# Fitting a nanobody to a helical patch on a DUF3572 protein

How can a binder cover exposed hydrophobic side chains while accommodating the polar and acidic groups right beside them? That is the problem posed by this largely helical site on a DUF3572 domain-containing protein from Hyphomicrobiaceae. All structures and binding outcomes here are computed predictions of how well the interface forms, and none has been tested by experiment.

Target sequence: MKKLKLSHEEAEIIGIQALTFIASDPAQLERFAINTGVSAESLRQRAGTSEILLACLGELLRNEPDLLMFCANSDIPPESIQIAEAVLVGTIRDAE

Starting nanobody (VHH): EVQLVESGGGLVQPGGSLRLSCAASGGSLSNYIVGWFRQAPGKEREFVAAILVAAGIPAYADSVKGRFTISADNSKNTAYLQMNSLKPEDTAVYYCAKFKSGLRLDWGQGTLVTVSS

Predicted structure:
């Protein structure tokens, strides 16, 4: 049985890959902006923060076709995306 | 296969500037994300900046946005981190890394940046 645990750094790396995946596709970027209320301009100015990385992972998790495409392109299992989201949520709570 | 060599670290006064380089050999950076991470003594390594090399799409940690600029020059197979308005809290060993998929990053050996009067 293969059990995946992610460090904070690994979760950030997955988040950065998700961010670049979304930001490089105009259609995905438009859907992201509509669904989160974060404009494409605001995303570009705030990219890389834990809150934006978390928002990117959440958006993929809410859209299975995009999630599966991301996982196929990144060679990251879908379950690791959920784990990465949980790790980044924990980081935000600890920082408060 | 692809090897990364950082350079450009050194001692600088607060408010000063440094430009770090991450030169790649043994393969092209063009299909990769190049990231800069830093580790201060006694602290965990933290993300600084990343760039999707082919598209020129950058990302920055909140603590460095507006002061640091990441870029890439495909003709030189090199990524750069321009660091302006440096503060003592920027003191760390800076590592570049490349990645495009999975969780296997290829890391450079690091370059020390010291910001001190």
């Amino acid at each position: 049985m293969k059990k995946l645990k992610l460090s904070h750094e690994e979760a950030e790396i997955i988040g950065i890959q998700a961010l670049t995946f979304i930001a490089s596709d105009p259609a995905q970027l438009e859907r992201f902006a509509i669904n989160t209320g974060v404009s494409a301009e605001s995303l570009r100015q705030r990219a890389g923060t834990s809150e934006i990385l978390l928002a990117c992972l959440g958006e993929l998790l809410r859209n299975e076709p995009d999630l599966l495409m991301f996982c196929a392109n990144s060679d990251i299992p879908p379950e690791s995306i959920q784990i990465a989201e949980a790790v980044l949520v924990g980081t935000i709570r600890d920082a408060e | 296969e692809v090897q990364l060599v950082e350079s450009g670290g050194g001692l600088v006064q607060p408010g000063g500037s440094l430009r770090l380089s991450c030169a790649a050999s043994g393969g092209s950076l063009s299909n990769y994300i190049v990231g800069w991470f830093r580790q201060a003594p006694g602290k965990e390594r933290e993300f600084v900046a990343a760039i999707l090399v082919a598209a020129g799409i950058p990302a920055y940690a909140d603590s460095v946005k507006g002061r640091f600029t990441i870029s890439a020059d495909n003709s030189k197979n090199t990524a750069y981190l321009q660091m302006n308005s440096l503060k003592p809290e920027d003191t760390a060993v800076y590592y570049c890394a490349k990645f495009k998929s999975g969780l296997r990053l290829d890391w450079g050996q690091g370059t020390l940046v010291t910001v001190s009067s």

Numbering runs sequentially along each chain and follows no antibody scheme. At the start, the binder's CDR3 lies across target I13, I16 and Q17, while CDR1 and CDR2 meet target T20. The framework also takes part, with binder R45 forming a salt bridge to target E9 and binder F47 resting on target I16. Each step modifies the current lead, the best design so far, and only improvements are carried forward.

## I33L

Binder I33, in CDR1, rests against target Q17 and T20. What does I33L do?

It is predicted to weaken binding. Leucine keeps both neighbours and adds target I16, while binder S101 loses contact with target S74. Moving the side chain's branch point may disturb the fit nearby.

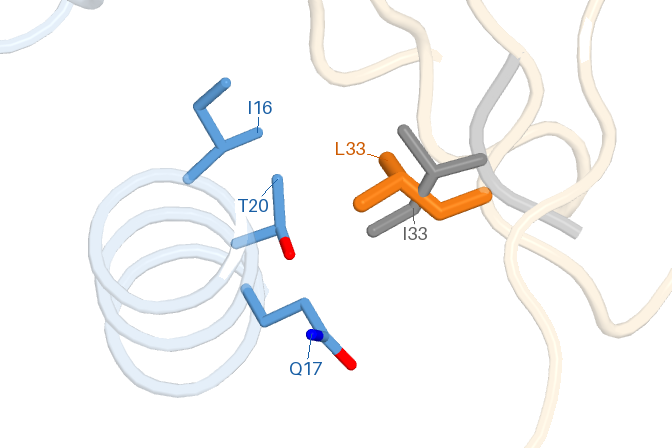
I33L beside target I16, Q17 and T20, with the old side chain gray, the new one orange and target residues blue. The close-ups each come from a single predicted structure, whose polar contacts are dashed; the description keeps to bonds found in a majority of the models.

## I33M + A50V

Binder I33 meets target Q17 and T20, and A50 in CDR2 just grazes target I16. How does I33M + A50V fare?

Predicted affinity decreases sharply, and the model finds no reliable bound arrangement. Extra bulk near target I16 may be responsible, but this step cannot separate the two substitutions.

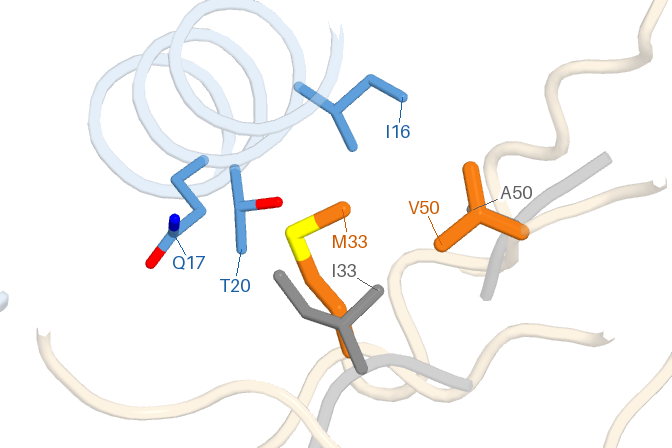
I33M + A50V with target I16, Q17 and T20.

## S101P

In CDR3, binder S101 lies against target S74. What follows from S101P?

The design is far less likely to bind, by the model, which cannot place it with confidence. Proline restricts the backbone and removes an amide hydrogen, so it may distort the loop where binder G102 hydrogen-bonds to the target.

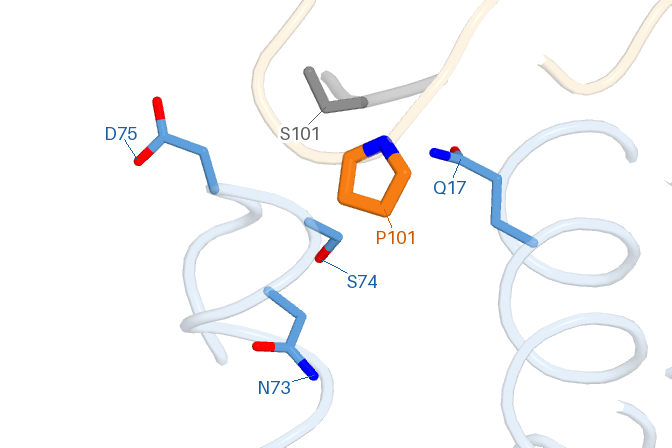
S101P with target Q17, N73, S74 and D75.

## A54P

Binder A54, in CDR2, has no consistent contact with the target. Does A54P make a difference?

It is predicted to strengthen binding and joins the current lead. Proline has no consistent target contact here either, so contacts do not explain the gain. One possibility is that it stiffens CDR2 in a useful shape.

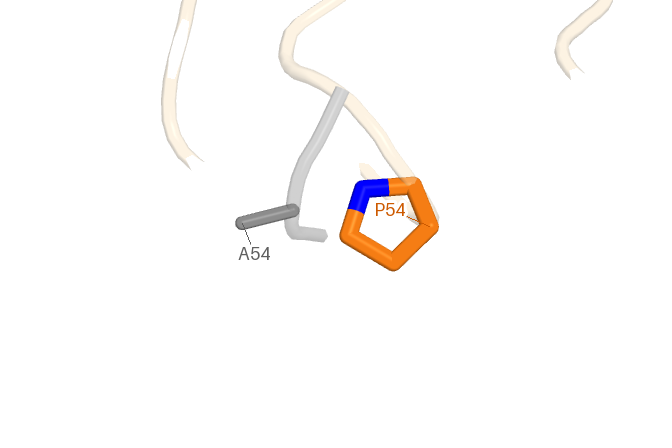
A54P, with no target residue close enough to draw.

## S101K

Binder S101 touches target S74. What happens when S101K puts a positive charge there?

Predicted affinity is about the same, and serine stays. Lysine keeps the contact and forms a salt bridge with target D75. The cost of desolvating and ordering a flexible charged side chain may cancel that attraction.

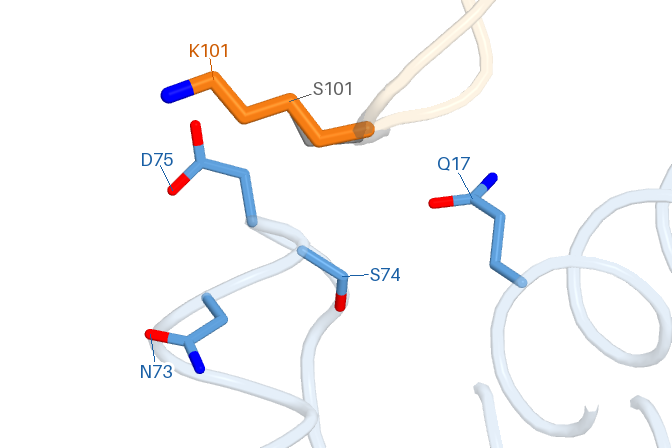
S101K with target Q17, N73, S74 and D75.

## S101K + L105F

Within CDR3, binder S101 meets target S74 and binder L105 sits on target I13. What comes of S101K + L105F?

The pair is predicted to weaken binding greatly. K101 now leans on target D75 without the salt bridge, F105 stays on target I13, and the framework gains hydrogen bonds to target E12 and S50. Since S101K alone is neutral, the loss points to phenylalanine, alone or together with lysine; its ring may fit poorly over target I13.

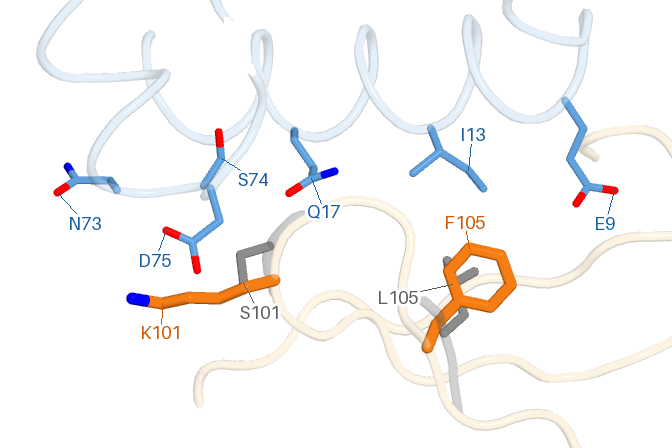
S101K + L105F with target E9, I13, Q17, N73, S74 and D75.

## P58V

Binder P58, in CDR2, only brushes target A47. How does P58V compare?

By the model, binding is about as likely as before, so proline remains. Valine lightly touches target L19 and A47, and binder F47 picks up target E12. Neither side chain at position 58 seems to contribute much directly.

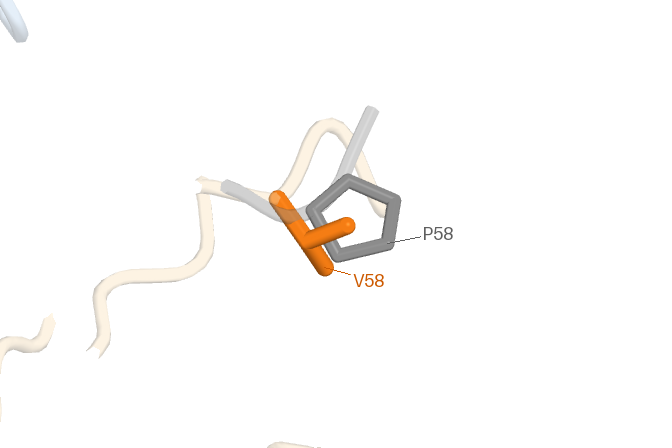
P58V, with no target residue near enough to show.

## G102D

The backbone of binder G102, in CDR3, hydrogen-bonds to target Q17 and to the backbone of target S74. What is the effect of G102D?

Predicted affinity decreases steeply, and no dependable complex emerges. Such a close backbone approach may leave no room for a side chain, and aspartate could also be repelled by target D75.

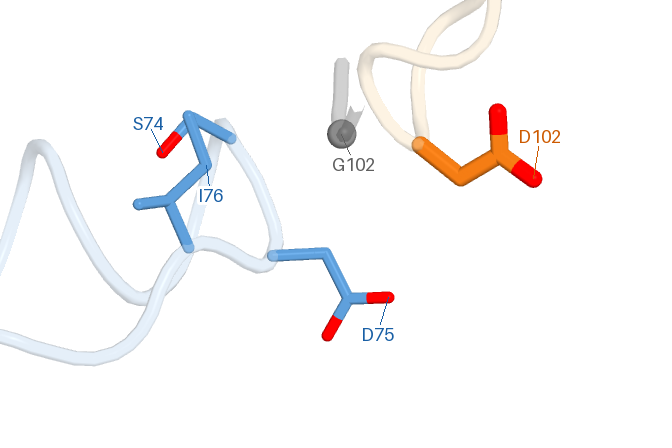
G102D, with the variant laid onto the earlier design's pose, beside target S74, D75 and I76.

## A50I

In the current lead, binder A50 sits against target I16. What does enlarging it through A50I do?

The design becomes much less likely to bind, by the model, and its placement is unreliable. Together with the earlier pair containing A50V, this suggests that the space beside target I16 admits a methyl group but little more.

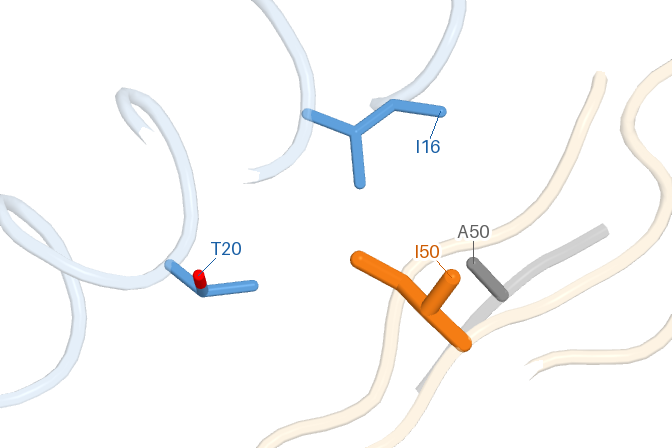
A50I with target I16 and T20.

## K100G

Binder K100, in CDR3, makes only glancing contact with target Q17. What happens with K100G?

The substitution is predicted to weaken binding severely. Glycine has no stable target contact, and binder S101 trades its contact with target S74 for a hydrogen bond to target D75. These small shifts hardly explain the loss; glycine may leave the loop too flexible.

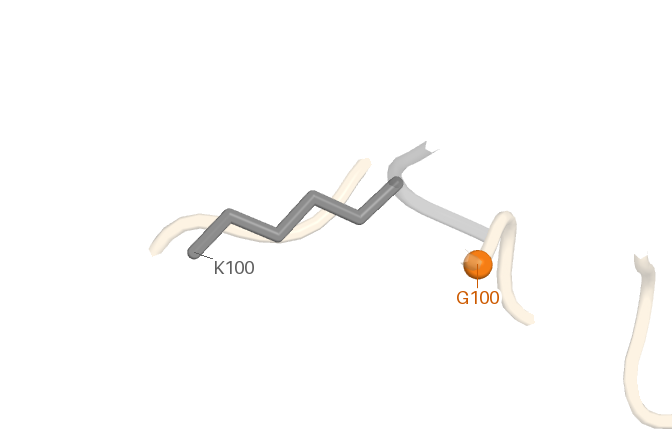
K100G, with the old binder laid onto the new pose and no target residue close enough to draw.

## I33N

Binder I33 now lies against target I16, Q17 and T20. How does the polar substitution I33N turn out?

Predicted affinity increases, and I33N is carried forward with A54P. Asparagine only skims target Q17 and T20, and binder A50 and F99 lose some packing. The framework, however, gains hydrogen bonds from E44 to the backbone of target H8 and from the F47 backbone to target E12, while binder R45 settles against target E9. A smaller, polar residue may let the whole nanobody seat better.

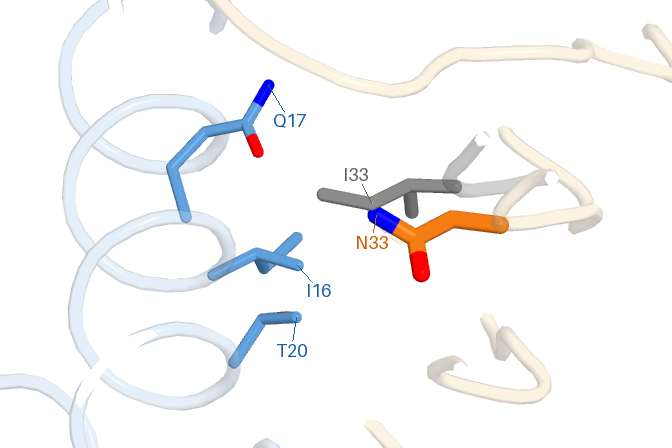
I33N with target I16, Q17 and T20.

## N33F

Binder N33 is in light contact with target Q17 and T20. What does an aromatic ring, from N33F, bring?

Binding is less likely, by the model. Phenylalanine presses on target I16, Q17 and T20, and some packing is added elsewhere, but the framework contacts gained with asparagine disappear. Hydrophobic bulk here seems to come at the expense of the framework's fit.

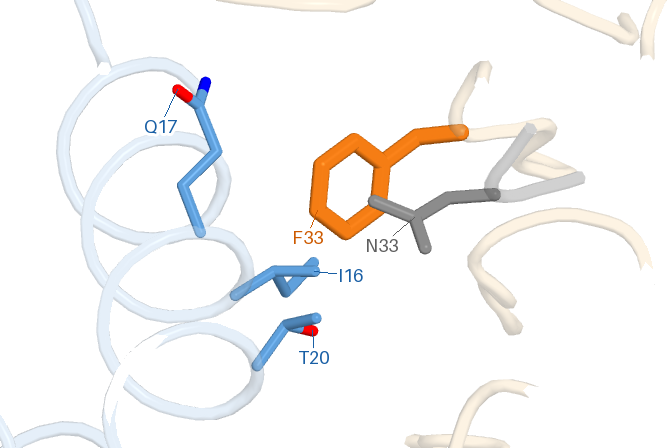
N33F with target I16, Q17 and T20.

## I57L + L105F

Binder I57, in CDR2, touches target R44, and binder L105 rests on target I13. Where does I57L + L105F lead?

Predicted affinity decreases. L57 reaches target L43, R44 and A47, and F105 covers target I13 and Q17, but binder G102 loses its backbone hydrogen bond with target S74. Neither substitution is isolated, although L105F is shared with an earlier losing pair.

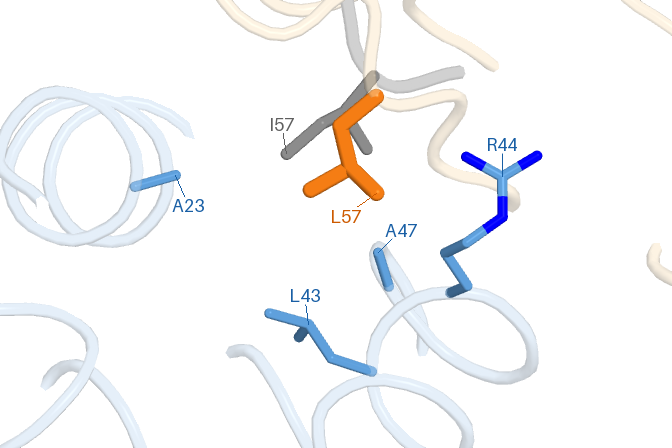
I57L with target A23, L43, R44 and A47.

## S101M

Binder S101 now just brushes target Q17, N73 and S74. What changes with S101M?

Predicted affinity holds roughly level, and the current lead keeps serine. Methionine lies against target Q17, F70 and S74, but the backbone bond between binder G102 and target S74 is lost. The gains and losses around the loop may offset each other.

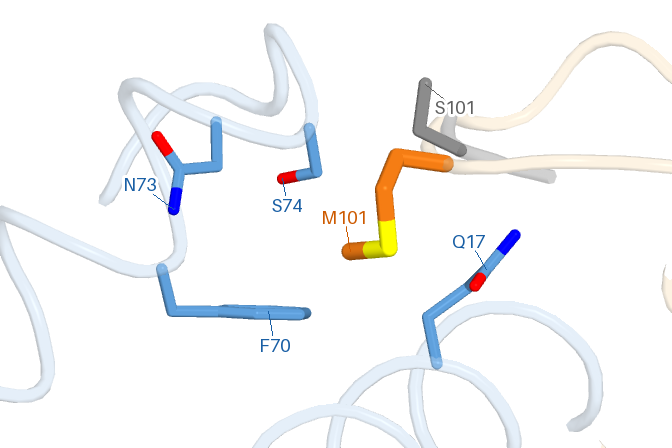
S101M with target Q17, F70, N73 and S74.

## Y32S + I57W

Binder Y32, in CDR1, has no lasting target contact, while binder I57 meets target R44. How does Y32S + I57W perform?

The design is more likely to bind, by the model, and both substitutions enter the current lead. S32 still has no lasting contact, whereas W57 spans target A23, L43 and R44. Binder N33 gains a hydrogen bond to target T20, and binder F99 regains target I13 and Q17. The broad indole ring plausibly suits this patch, but a contribution from Y32S cannot be excluded.

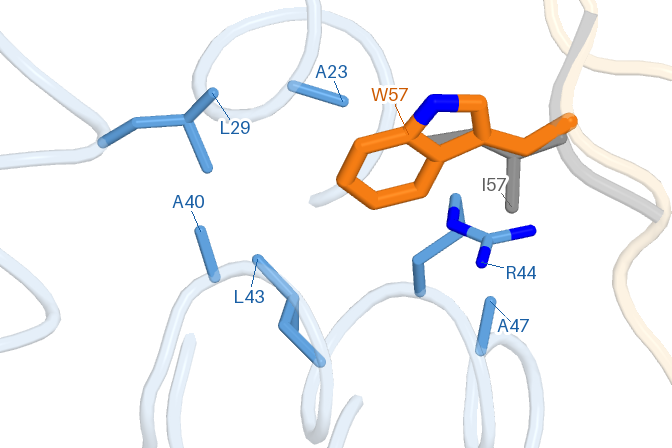
I57W with target A23, L29, A40, L43, R44 and A47.

## N33I

Binder N33 now touches and hydrogen-bonds to target T20. What does restoring the original residue with N33I do?

The reversal is predicted to weaken binding. Isoleucine contacts target I16, Q17 and T20, but its side chain cannot form the hydrogen bond, and binder E44 loses its bond to target H8. This supports the inference that a small polar residue suits position 33.

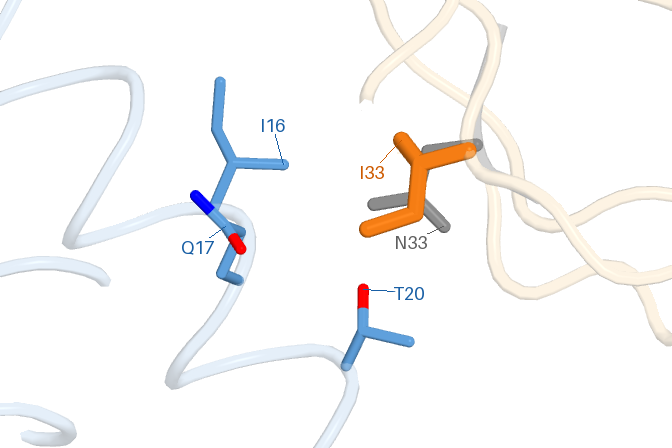
N33I with target I16, Q17 and T20.

## S101H

In the current lead, binder S101 hydrogen-bonds to target D75. What is the result of S101H?

Predicted affinity is essentially unchanged, so serine is retained. Histidine bonds to the backbone of target N73 instead, apparently an even exchange.

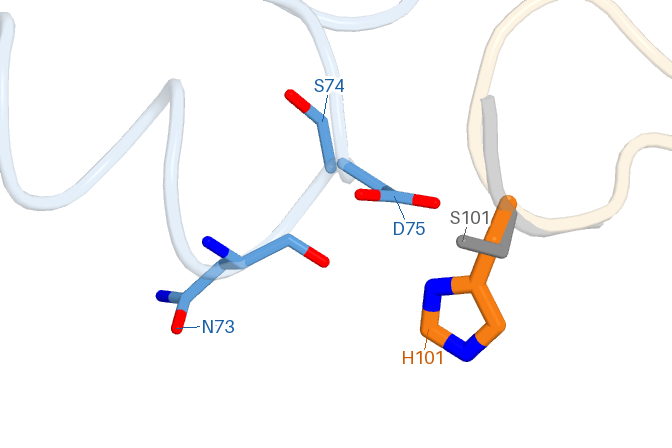
S101H with target N73, S74 and D75.

## A54P + I33N + Y32S + I57W

The best design overall carries these substitutions. Its interface is modelled with confidence, and its predicted affinity is far above that of the starting nanobody.

Final sequence: EVQLVESGGGLVQPGGSLRLSCAASGGSLSNSNVGWFRQAPGKEREFVAAILVPAGWPAYADSVKGRFTISADNSKNTAYLQMNSLKPEDTAVYYCAKFKSGLRLDWGQGTLVTVSS

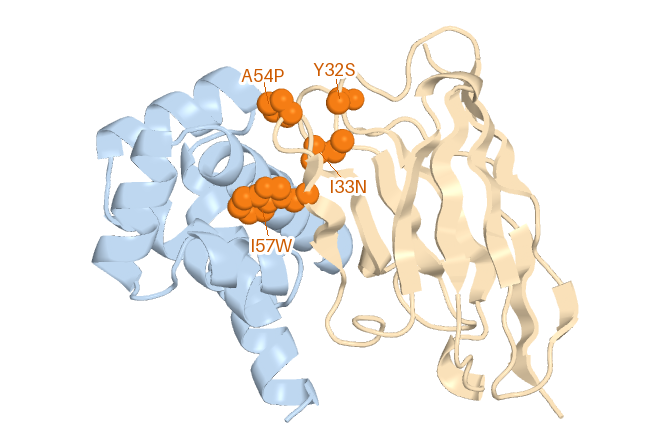
The whole final complex, with the target pale blue, the binder pale orange and side chains that differ from the start as orange spheres.

What does this target want from a binder? The predictions favor a hydrophobic centre, with binder F37, F47, F99, L103 and L105 covering the patch formed by target I13, I14 and I16. Polar contacts surround it: binder E44 and R45 meet target H8 and E9, and binder Y60, D62 and K65 hydrogen-bond along the target stretch from Q45 to S50. Apart from L105, these binder positions are not varied, so their roles rest on the modelled structure alone.

Among the varied binder positions, the predictions favor a small polar side chain at 33 facing target T20, alanine at 50, proline at 54, and glycine at 102 for a close backbone approach. Tryptophan at 57 is favored in company with serine at 32. Position 101 accepts serine, lysine, methionine or histidine about equally, and 58 takes proline or valine.

They disfavor large hydrophobic residues at 33, added bulk at 50, and CDR3 substitutions likely to alter the backbone, namely K100G, S101P and G102D. Phenylalanine at 105 is probably best avoided too. Extra contacts at one residue often bring no predicted gain, so each substitution is best judged by how the whole interface responds.